Engineer: An arginine on a target helix stands out at this site, with two acidic binder side chains paired to it. The target is the phage gp6-like head-tail connector protein from Erythrobacteraceae, and its partner is an 84-residue minibinder.

Target sequence: MPPDLSGQPLGELKQWLAISTTGEDALLIRLLDTAWQVCLQFTGLSATGWSDLDEALRHGIVRFAAHQYRERDADGGHLPTSIAALWRPYRMVRL

Starting binder: SNIFKKDPIKIIKYDIKFVKKNEKRLSKILSKKEIKIVLAILALELIDEEAVEKFLKENPRARRVYKKYFKFLFENIDDYDKLN

Modelled complex:
Amino acid sequence: MPPDLSGQPLGELKQWLAISTTGEDALLIRLLDTAWQVCLQFTGLSATGWSDLDEALRHGIVRFAAHQYRERDADGGHLPTSIAALWRPYRMVRL
Amino acid sequence: SNIFKKDPIKIIKYDIKFVKKNEKRLSKILSKKEIKIVLAILALELIDEEAVEKFLKENPRARRVYKKYFKFLFENIDDYDKLN
Repeated sequence: MPPDLSGQPLGELKQWLAISTTGEDALLIRLLDTAWQVCLQFTGLSATGWSDLDEALRHGIVRFAAHQYRERDADGGHLPTSIAALWRPYRMVRL
Repeated sequence: SNIFKKDPIKIIKYDIKFVKKNEKRLSKILSKKEIKIVLAILALELIDEEAVEKFLKENPRARRVYKKYFKFLFENIDDYDKLN
């Protein structure tokens, strides 16, 4: 079950992208949901709420959603190396 | 699974490069011995993730050192993207 991404996660993404309007909220929420699923698949973590994720995981989700927003007409499917670096330790240990 | 075939090895090698390029900055929070421990953990991760998990579980000092490194990485993640 996906977490509620319309509150704090959406706010954080919009702040990162410097978006002050609501016209793209549905798109941004879908990008966050995709990034959430990629994070869980990459780390092997079970589905949890947004507040249950460590800050590095949340930041990576926001950055990946932003990456996809900026690259939505290009091949934005690759996980950026920096985001993978934030998430990789969680495959082995809870930090 | 396909997204991880070459990316995990590349990411770990990139982490090693990041540590080496930032050794002076890291030395402000980690001793030279501790930086070597971080490099050893990363080198072991190239071989076996499960071995790293066991090592960190069995070595609390190494785990604390690794957490300090990770905090540095997180705080400087934009610099990570600038590695050539």

Analyst: That arginine is the target's R88. Every structure and outcome here is predicted by a model, with no binding measurements behind it. Changes are always to the binder, and each round is compared with the incumbent, the best design so far.

Engineer: In binder helix 4, F70 rests against target A56, L86, P89, Y90 and L95. Up, down or flat: how does F70H affect binding?

Analyst: Up, in the prediction, so H70 is carried forward. It loses target A56, keeps P89, Y90 and L95, and hydrogen-bonds to the L86 backbone. A ring that can also satisfy a polar backbone group probably suits this spot.

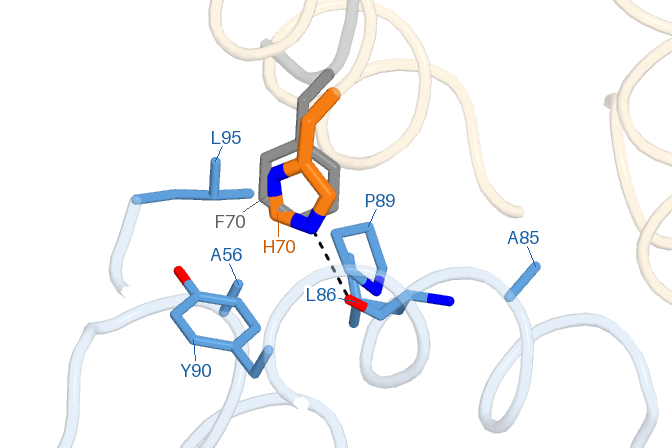
F70H among target A56, A85, L86, P89, Y90 and L95, with the old side chain gray, the new one orange and target residues blue. The close-ups each come from a single predicted structure, whose polar contacts are dashed; the discussion ignores those that don't recur across predictions.

Engineer: Y80, also in helix 4, covers target T81, S82 and A85. Does Y80K sacrifice binding strength?

Analyst: Yes, predicted strength falls sharply. Lysine finds no lasting partner, and binder D78 and D81 lose their salt bridges to target R63. A flexible positive chain may cover this patch poorly and disturb the nearby charge pairs.

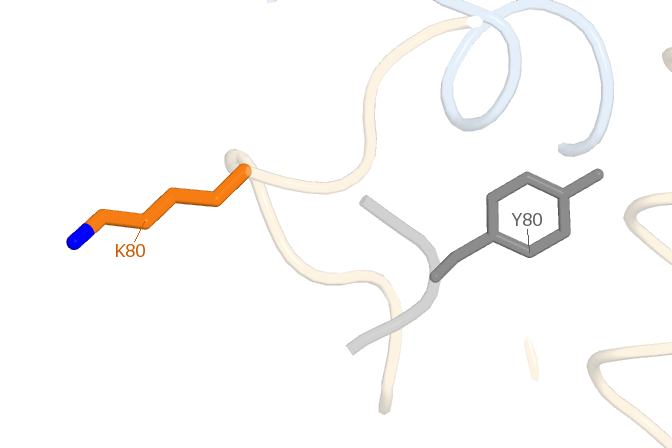
Y80K, with the old binder laid onto the new pose and no target residue near enough to draw.

Engineer: L73 in that helix touches target A85. With L73I, does the binder hold on any differently?

Analyst: Yes, it is predicted to lose much of its hold. Isoleucine makes no stable contact, and binder I77 comes off target L86. Branching close to the backbone may cost the reach this arrangement needs.

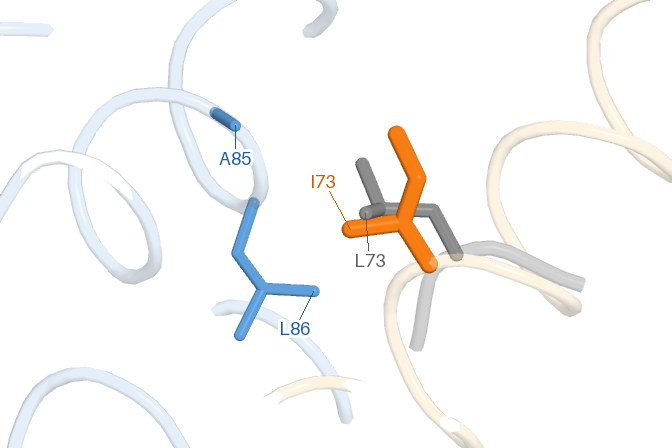
L73I beside target A85 and L86.

Engineer: D78 in helix 4 forms a salt bridge with target R63. Would D78P help or hurt?

Analyst: Hurt, and badly, the model says. The bridge disappears, binder L73 leaves target A85, and binder I77 leaves target S82. Proline removes the charge and probably distorts the helix too.

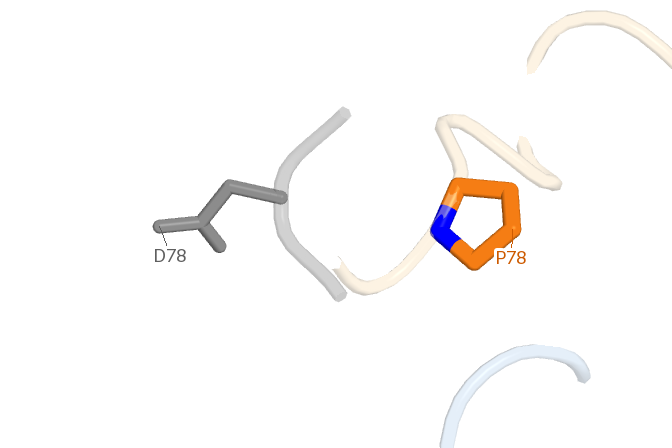
D78P, with the old binder superimposed on the new pose and no target residue within drawing range.

Engineer: Y14 in helix 1 touches target T81. E45 in helix 2 lies against target R88 and M92, pairing with the arginine's charge, and L73 meets target A85. Is Y14A with E45H and L73A an improvement over the incumbent?

Analyst: No, it is a large predicted step backward. The model cannot place the binder reliably, so there are no new contacts to read. Shrinking two side chains while removing an acid may take away too much support.

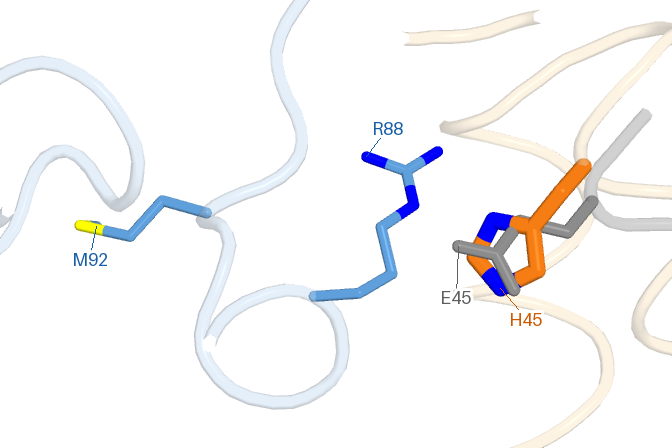
E45H beside target R88 and M92.

Engineer: D15 in helix 1 and E45 both bridge to target R88, while I77 in helix 4 sits on target S82 and L86. Do D15P, E45Q and I77T send binding up, down or nowhere?

Analyst: Far down, as computed, with no dependable docking arrangement. Neutralizing both acids is a plausible cause, but so is a proline within a helix, and the threonine's share is unknown.

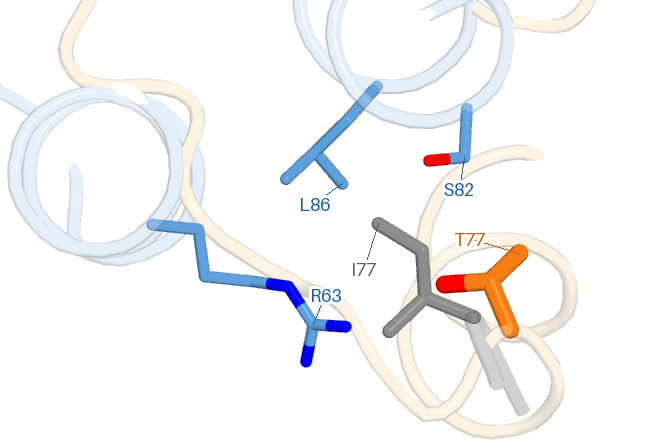
I77T near target R63, S82 and L86, with the variant laid onto the earlier design's pose.

Engineer: F4, in a binder loop, now touches target V38, F42 and L79. I77 meets target S82 and L86, and Y80 covers target T81, S82 and A85. Do F4W, I77H and Y80W cost binding strength?

Analyst: Yes, a great deal is expected to go, and the binder's placement becomes uncertain. The bigger rings might crowd the interface, though no contacts are available to support that.

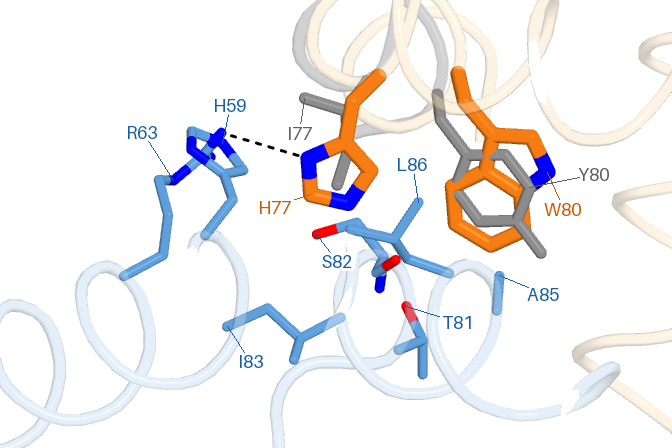
I77H and Y80W near target H59, R63, T81, S82, A85 and L86.

Engineer: Does I77H alone, at that contact with target S82 and L86, alter the hold?

Analyst: Yes, the modelled hold is far weaker. Yet histidine keeps both contacts and adds hydrogen bonds to target R63 and S82, while binder F4 slips off target V38. The contacts do not explain so large a drop.

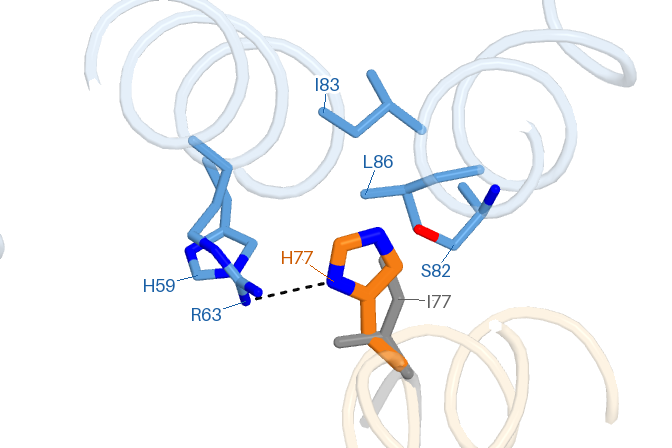
I77H among target H59, R63, S82, I83 and L86.

Engineer: In helix 1, P8 has no regular partner and Y14 leans on target T81. Would P8I with Y14K help or hurt?

Analyst: Help, by prediction, and both join H70 in the incumbent. I8 reaches target F42 and R91, and K14 hydrogen-bonds to target T81. Isoleucine plausibly adds nonpolar surface where proline offers little, but neither change is tested alone.

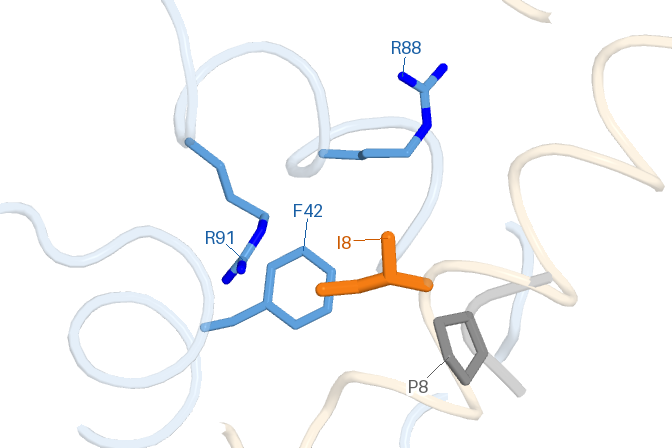
P8I beside target F42, R88 and R91.

Engineer: In helix 4, the binder's own R63 hydrogen-bonds to the target's R94 backbone. Y66 bonds to target R88 and touches P89, and I77 meets target S82 and L86. Do R63L, Y66Q and I77Q improve on the incumbent?

Analyst: No, they are predicted to be on par, so the incumbent stays. L63 rests on target V93, Q66 loses regular contact, and Q77 hydrogen-bonds to target H59, R63 and the S82 backbone. Binder D78 loses its bridge. Gains and losses may cancel.

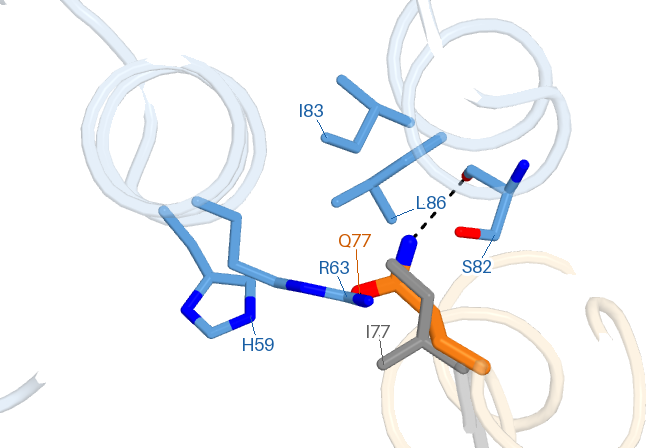
I77Q among target H59, R63, S82, I83 and L86.

Engineer: E45 lies along target R88 and M92 and bridges to the arginine. Is binding up, down or flat with E45V?

Analyst: Down steeply, in the model. Valine still touches target M92 but gives up R88 altogether, which suggests that nonpolar contact cannot replace the charge pair.

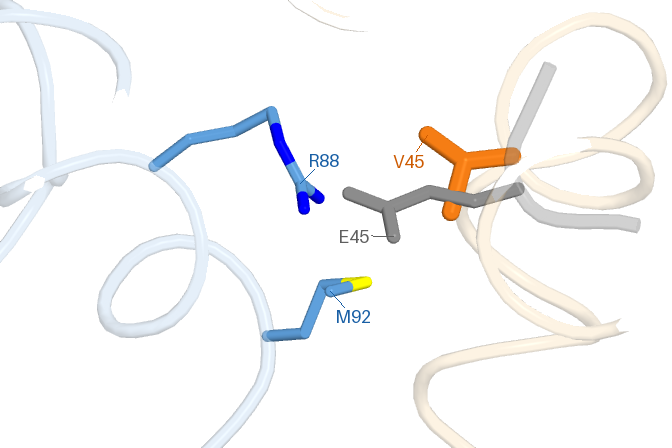
E45V beside target R88 and M92.

Engineer: Does E45D, at the same contact with target R88 and M92, sacrifice strength?

Analyst: Yes, predicted strength drops, though less than with valine. Aspartate keeps the bridge and the M92 contact, but binder D15 and Y66 lose their polar links to target R88. The shorter acid seems to reorganize the network around that arginine.

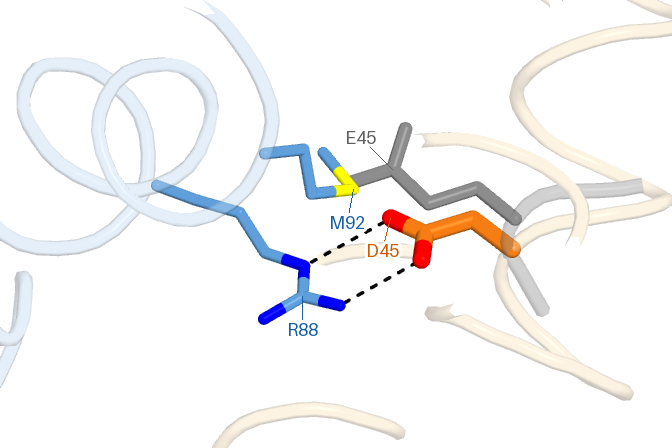
E45D beside target R88 and M92.

Engineer: L73 still rests on target A85. If we swap in L73A alone, does the hold differ?

Analyst: Yes, much of the computed hold is lost. Alanine makes no lasting contact, and binder Y80 comes away from target T81. With these neighbours, a methyl group is probably too short.

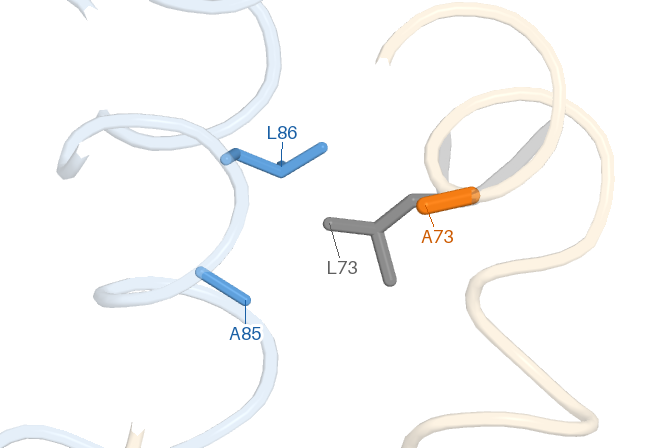
L73A near target A85 and L86.

Engineer: E45 engages target R88 and M92, V52 in helix 3 also touches M92, and Y80 covers target T81, S82 and A85. Would E45D, V52A and Y80F help or hurt?

Analyst: Hurt, according to the prediction. D45 and F80 keep those partners, A52 only grazes target M92, and binder I8 leaves target F42 and R91. E45D alone gives a similar setback, so the other two may add little harm.

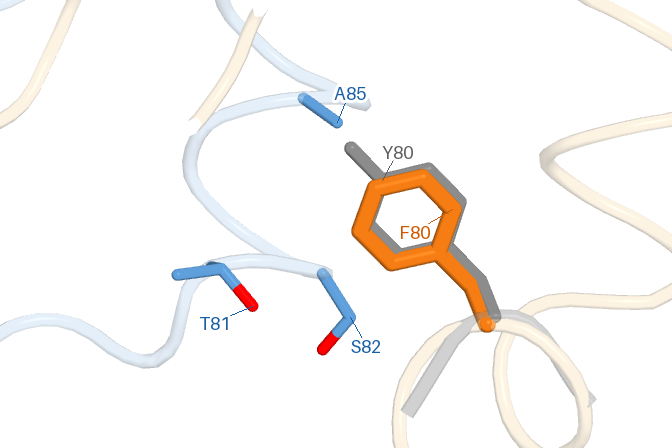
Y80F beside target T81, S82 and A85.

Engineer: Binder R63 bonds to the target's R94 backbone, and L73 touches target A85. Is R63V with L73M an improvement?

Analyst: No, predicted binding is level, and neither is kept. V63 meets target V93, while M73 spans target A85 and L86. Methionine's length probably lets it stand in for leucine.

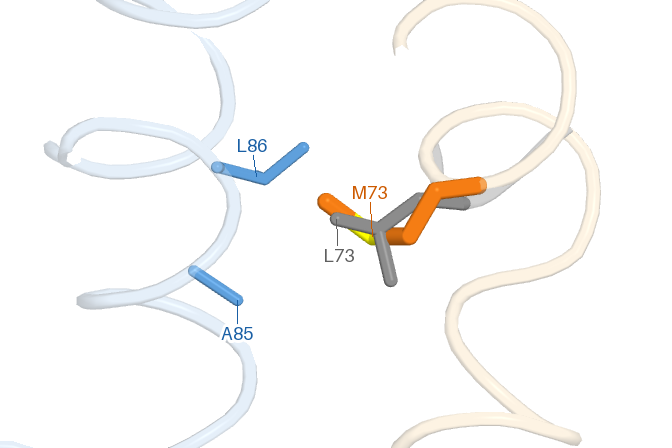
L73M beside target A85 and L86.

Engineer: K14 hydrogen-bonds to target T81, D78 bridges to target R63, and D81 in helix 4 touches and bonds to target S82. Up, down or flat for K14R, D78S and D81H?

Analyst: Down, as modelled. R14 and H81 only brush their former partners, and S78 has no consistent one. The lost polar links probably account for it, in unknown shares.

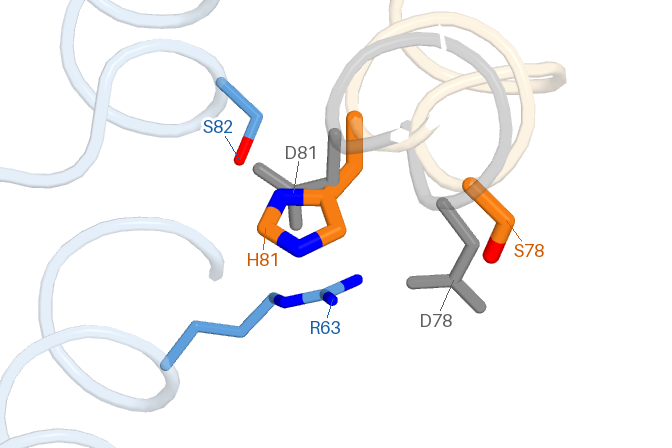
D81H and D78S near target R63 and S82.

Engineer: I11 in helix 1 lies on target T81, A84 and A85. L73 touches target A85, and Y80 covers target T81, S82 and A85. Do I11S, L73S and Y80I sacrifice strength?

Analyst: No, predicted strength improves, and all three enter the incumbent. S11 stays against target A84 and A85 and adds hydrogen bonds with R88, including through backbone. S73 has no firm partner, and I80 touches only target S82. The new bonds may offset the lost packing, or smaller side chains together may seat the binder differently. No single change can take the credit.

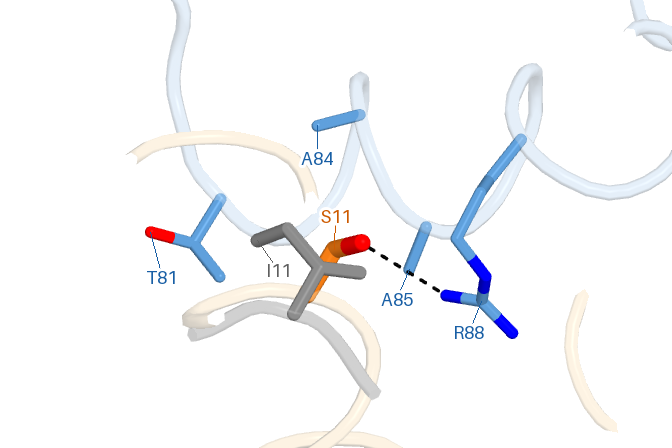
I11S among target T81, A84, A85 and R88.

Engineer: F4 now touches target V38, Q41 and F42. H70 bonds to the target's L86 backbone and meets P89 and L95, and I77 lies on target R63, S82 and L86. Do F4M, H70I and I77V alter the hold?

Analyst: Yes, the expected hold is far weaker. M4 only skims the target, I70 keeps the packing without the hydrogen bond, and V77 loses target R63. Binder S11 and Y66 also give up hydrogen bonding with target R88, S11 only in part. Losing histidine's bond may contribute, but the changes are confounded.

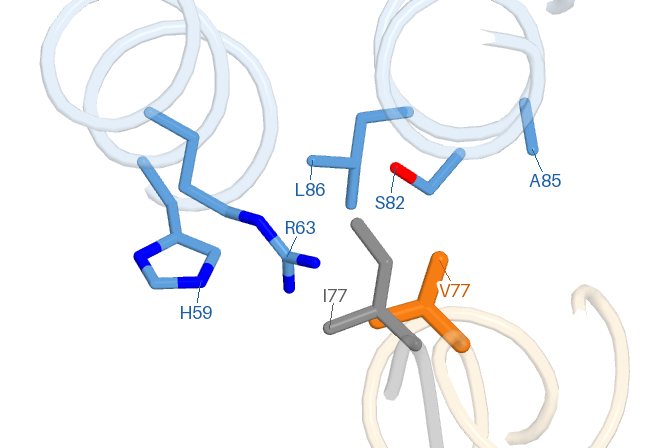
I77V among target H59, R63, S82, A85 and L86.

Engineer: Is F4M alone, replacing the ring against target V38, Q41 and F42, an improvement?

Analyst: No, it is on par in the prediction, so F4 stays. Methionine keeps target Q41 and F42, apparently enough contact here. That points to H70I, I77V or the combination as the trouble in the previous round.

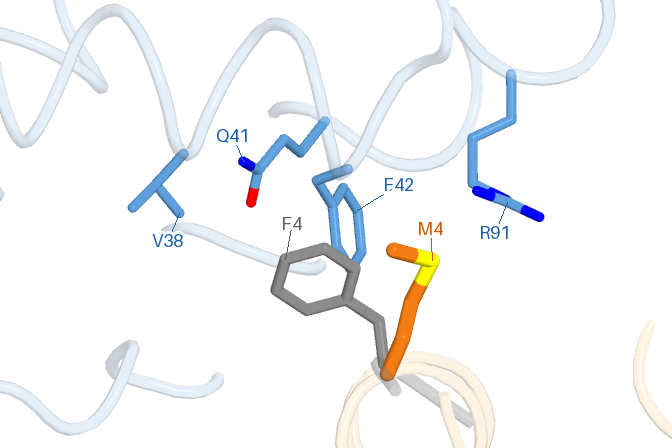
F4M near target V38, Q41, F42 and R91.

Engineer: Which design is best overall?

Analyst: The one carrying P8I, I11S, Y14K, F70H, L73S and Y80I. It is predicted to bind far better than the start, and the model is confident of its interface.

Its sequence: SNIFKKDIIKSIKKDIKFVKKNEKRLSKILSKKEIKIVLAILALELIDEEAVEKFLKENPRARRVYKKYHKFSFENIDDIDKLN

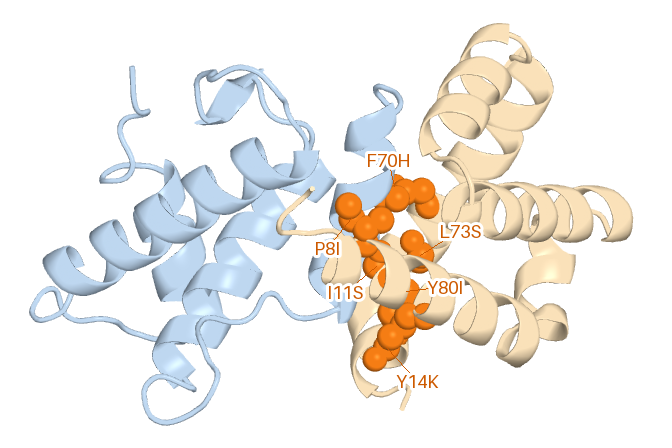
The whole final complex, target pale blue and binder pale orange, with side chains that differ from the start as orange spheres.

Engineer: What does this target want from a binder?

Analyst: The predictions favor a polar network around target R88, supplied by binder S11, D15, E45 and Y66. The evidence is clearest at binder position 45, where glutamate beats aspartate and valine does far worse. They also favor histidine at binder position 70, bonding to the target's L86 backbone, and acids at 78 and 81 facing target R63 and S82.

Nonpolar contacts surround those links. The favored binder has phenylalanine or methionine at 4 and isoleucine at 8 against target F42, V52 on target M92, and F74 and I77 on target L86. Binder positions 73 and 80 depend on context: isoleucine or alanine at 73 and lysine at 80 each fare badly alone, yet S73 and I80 do well alongside S11.

The predictions argue against proline at binder position 78, histidine at 77, and stripping the acids that face target R88. Added hydrogen bonds alone do not guarantee better predicted binding.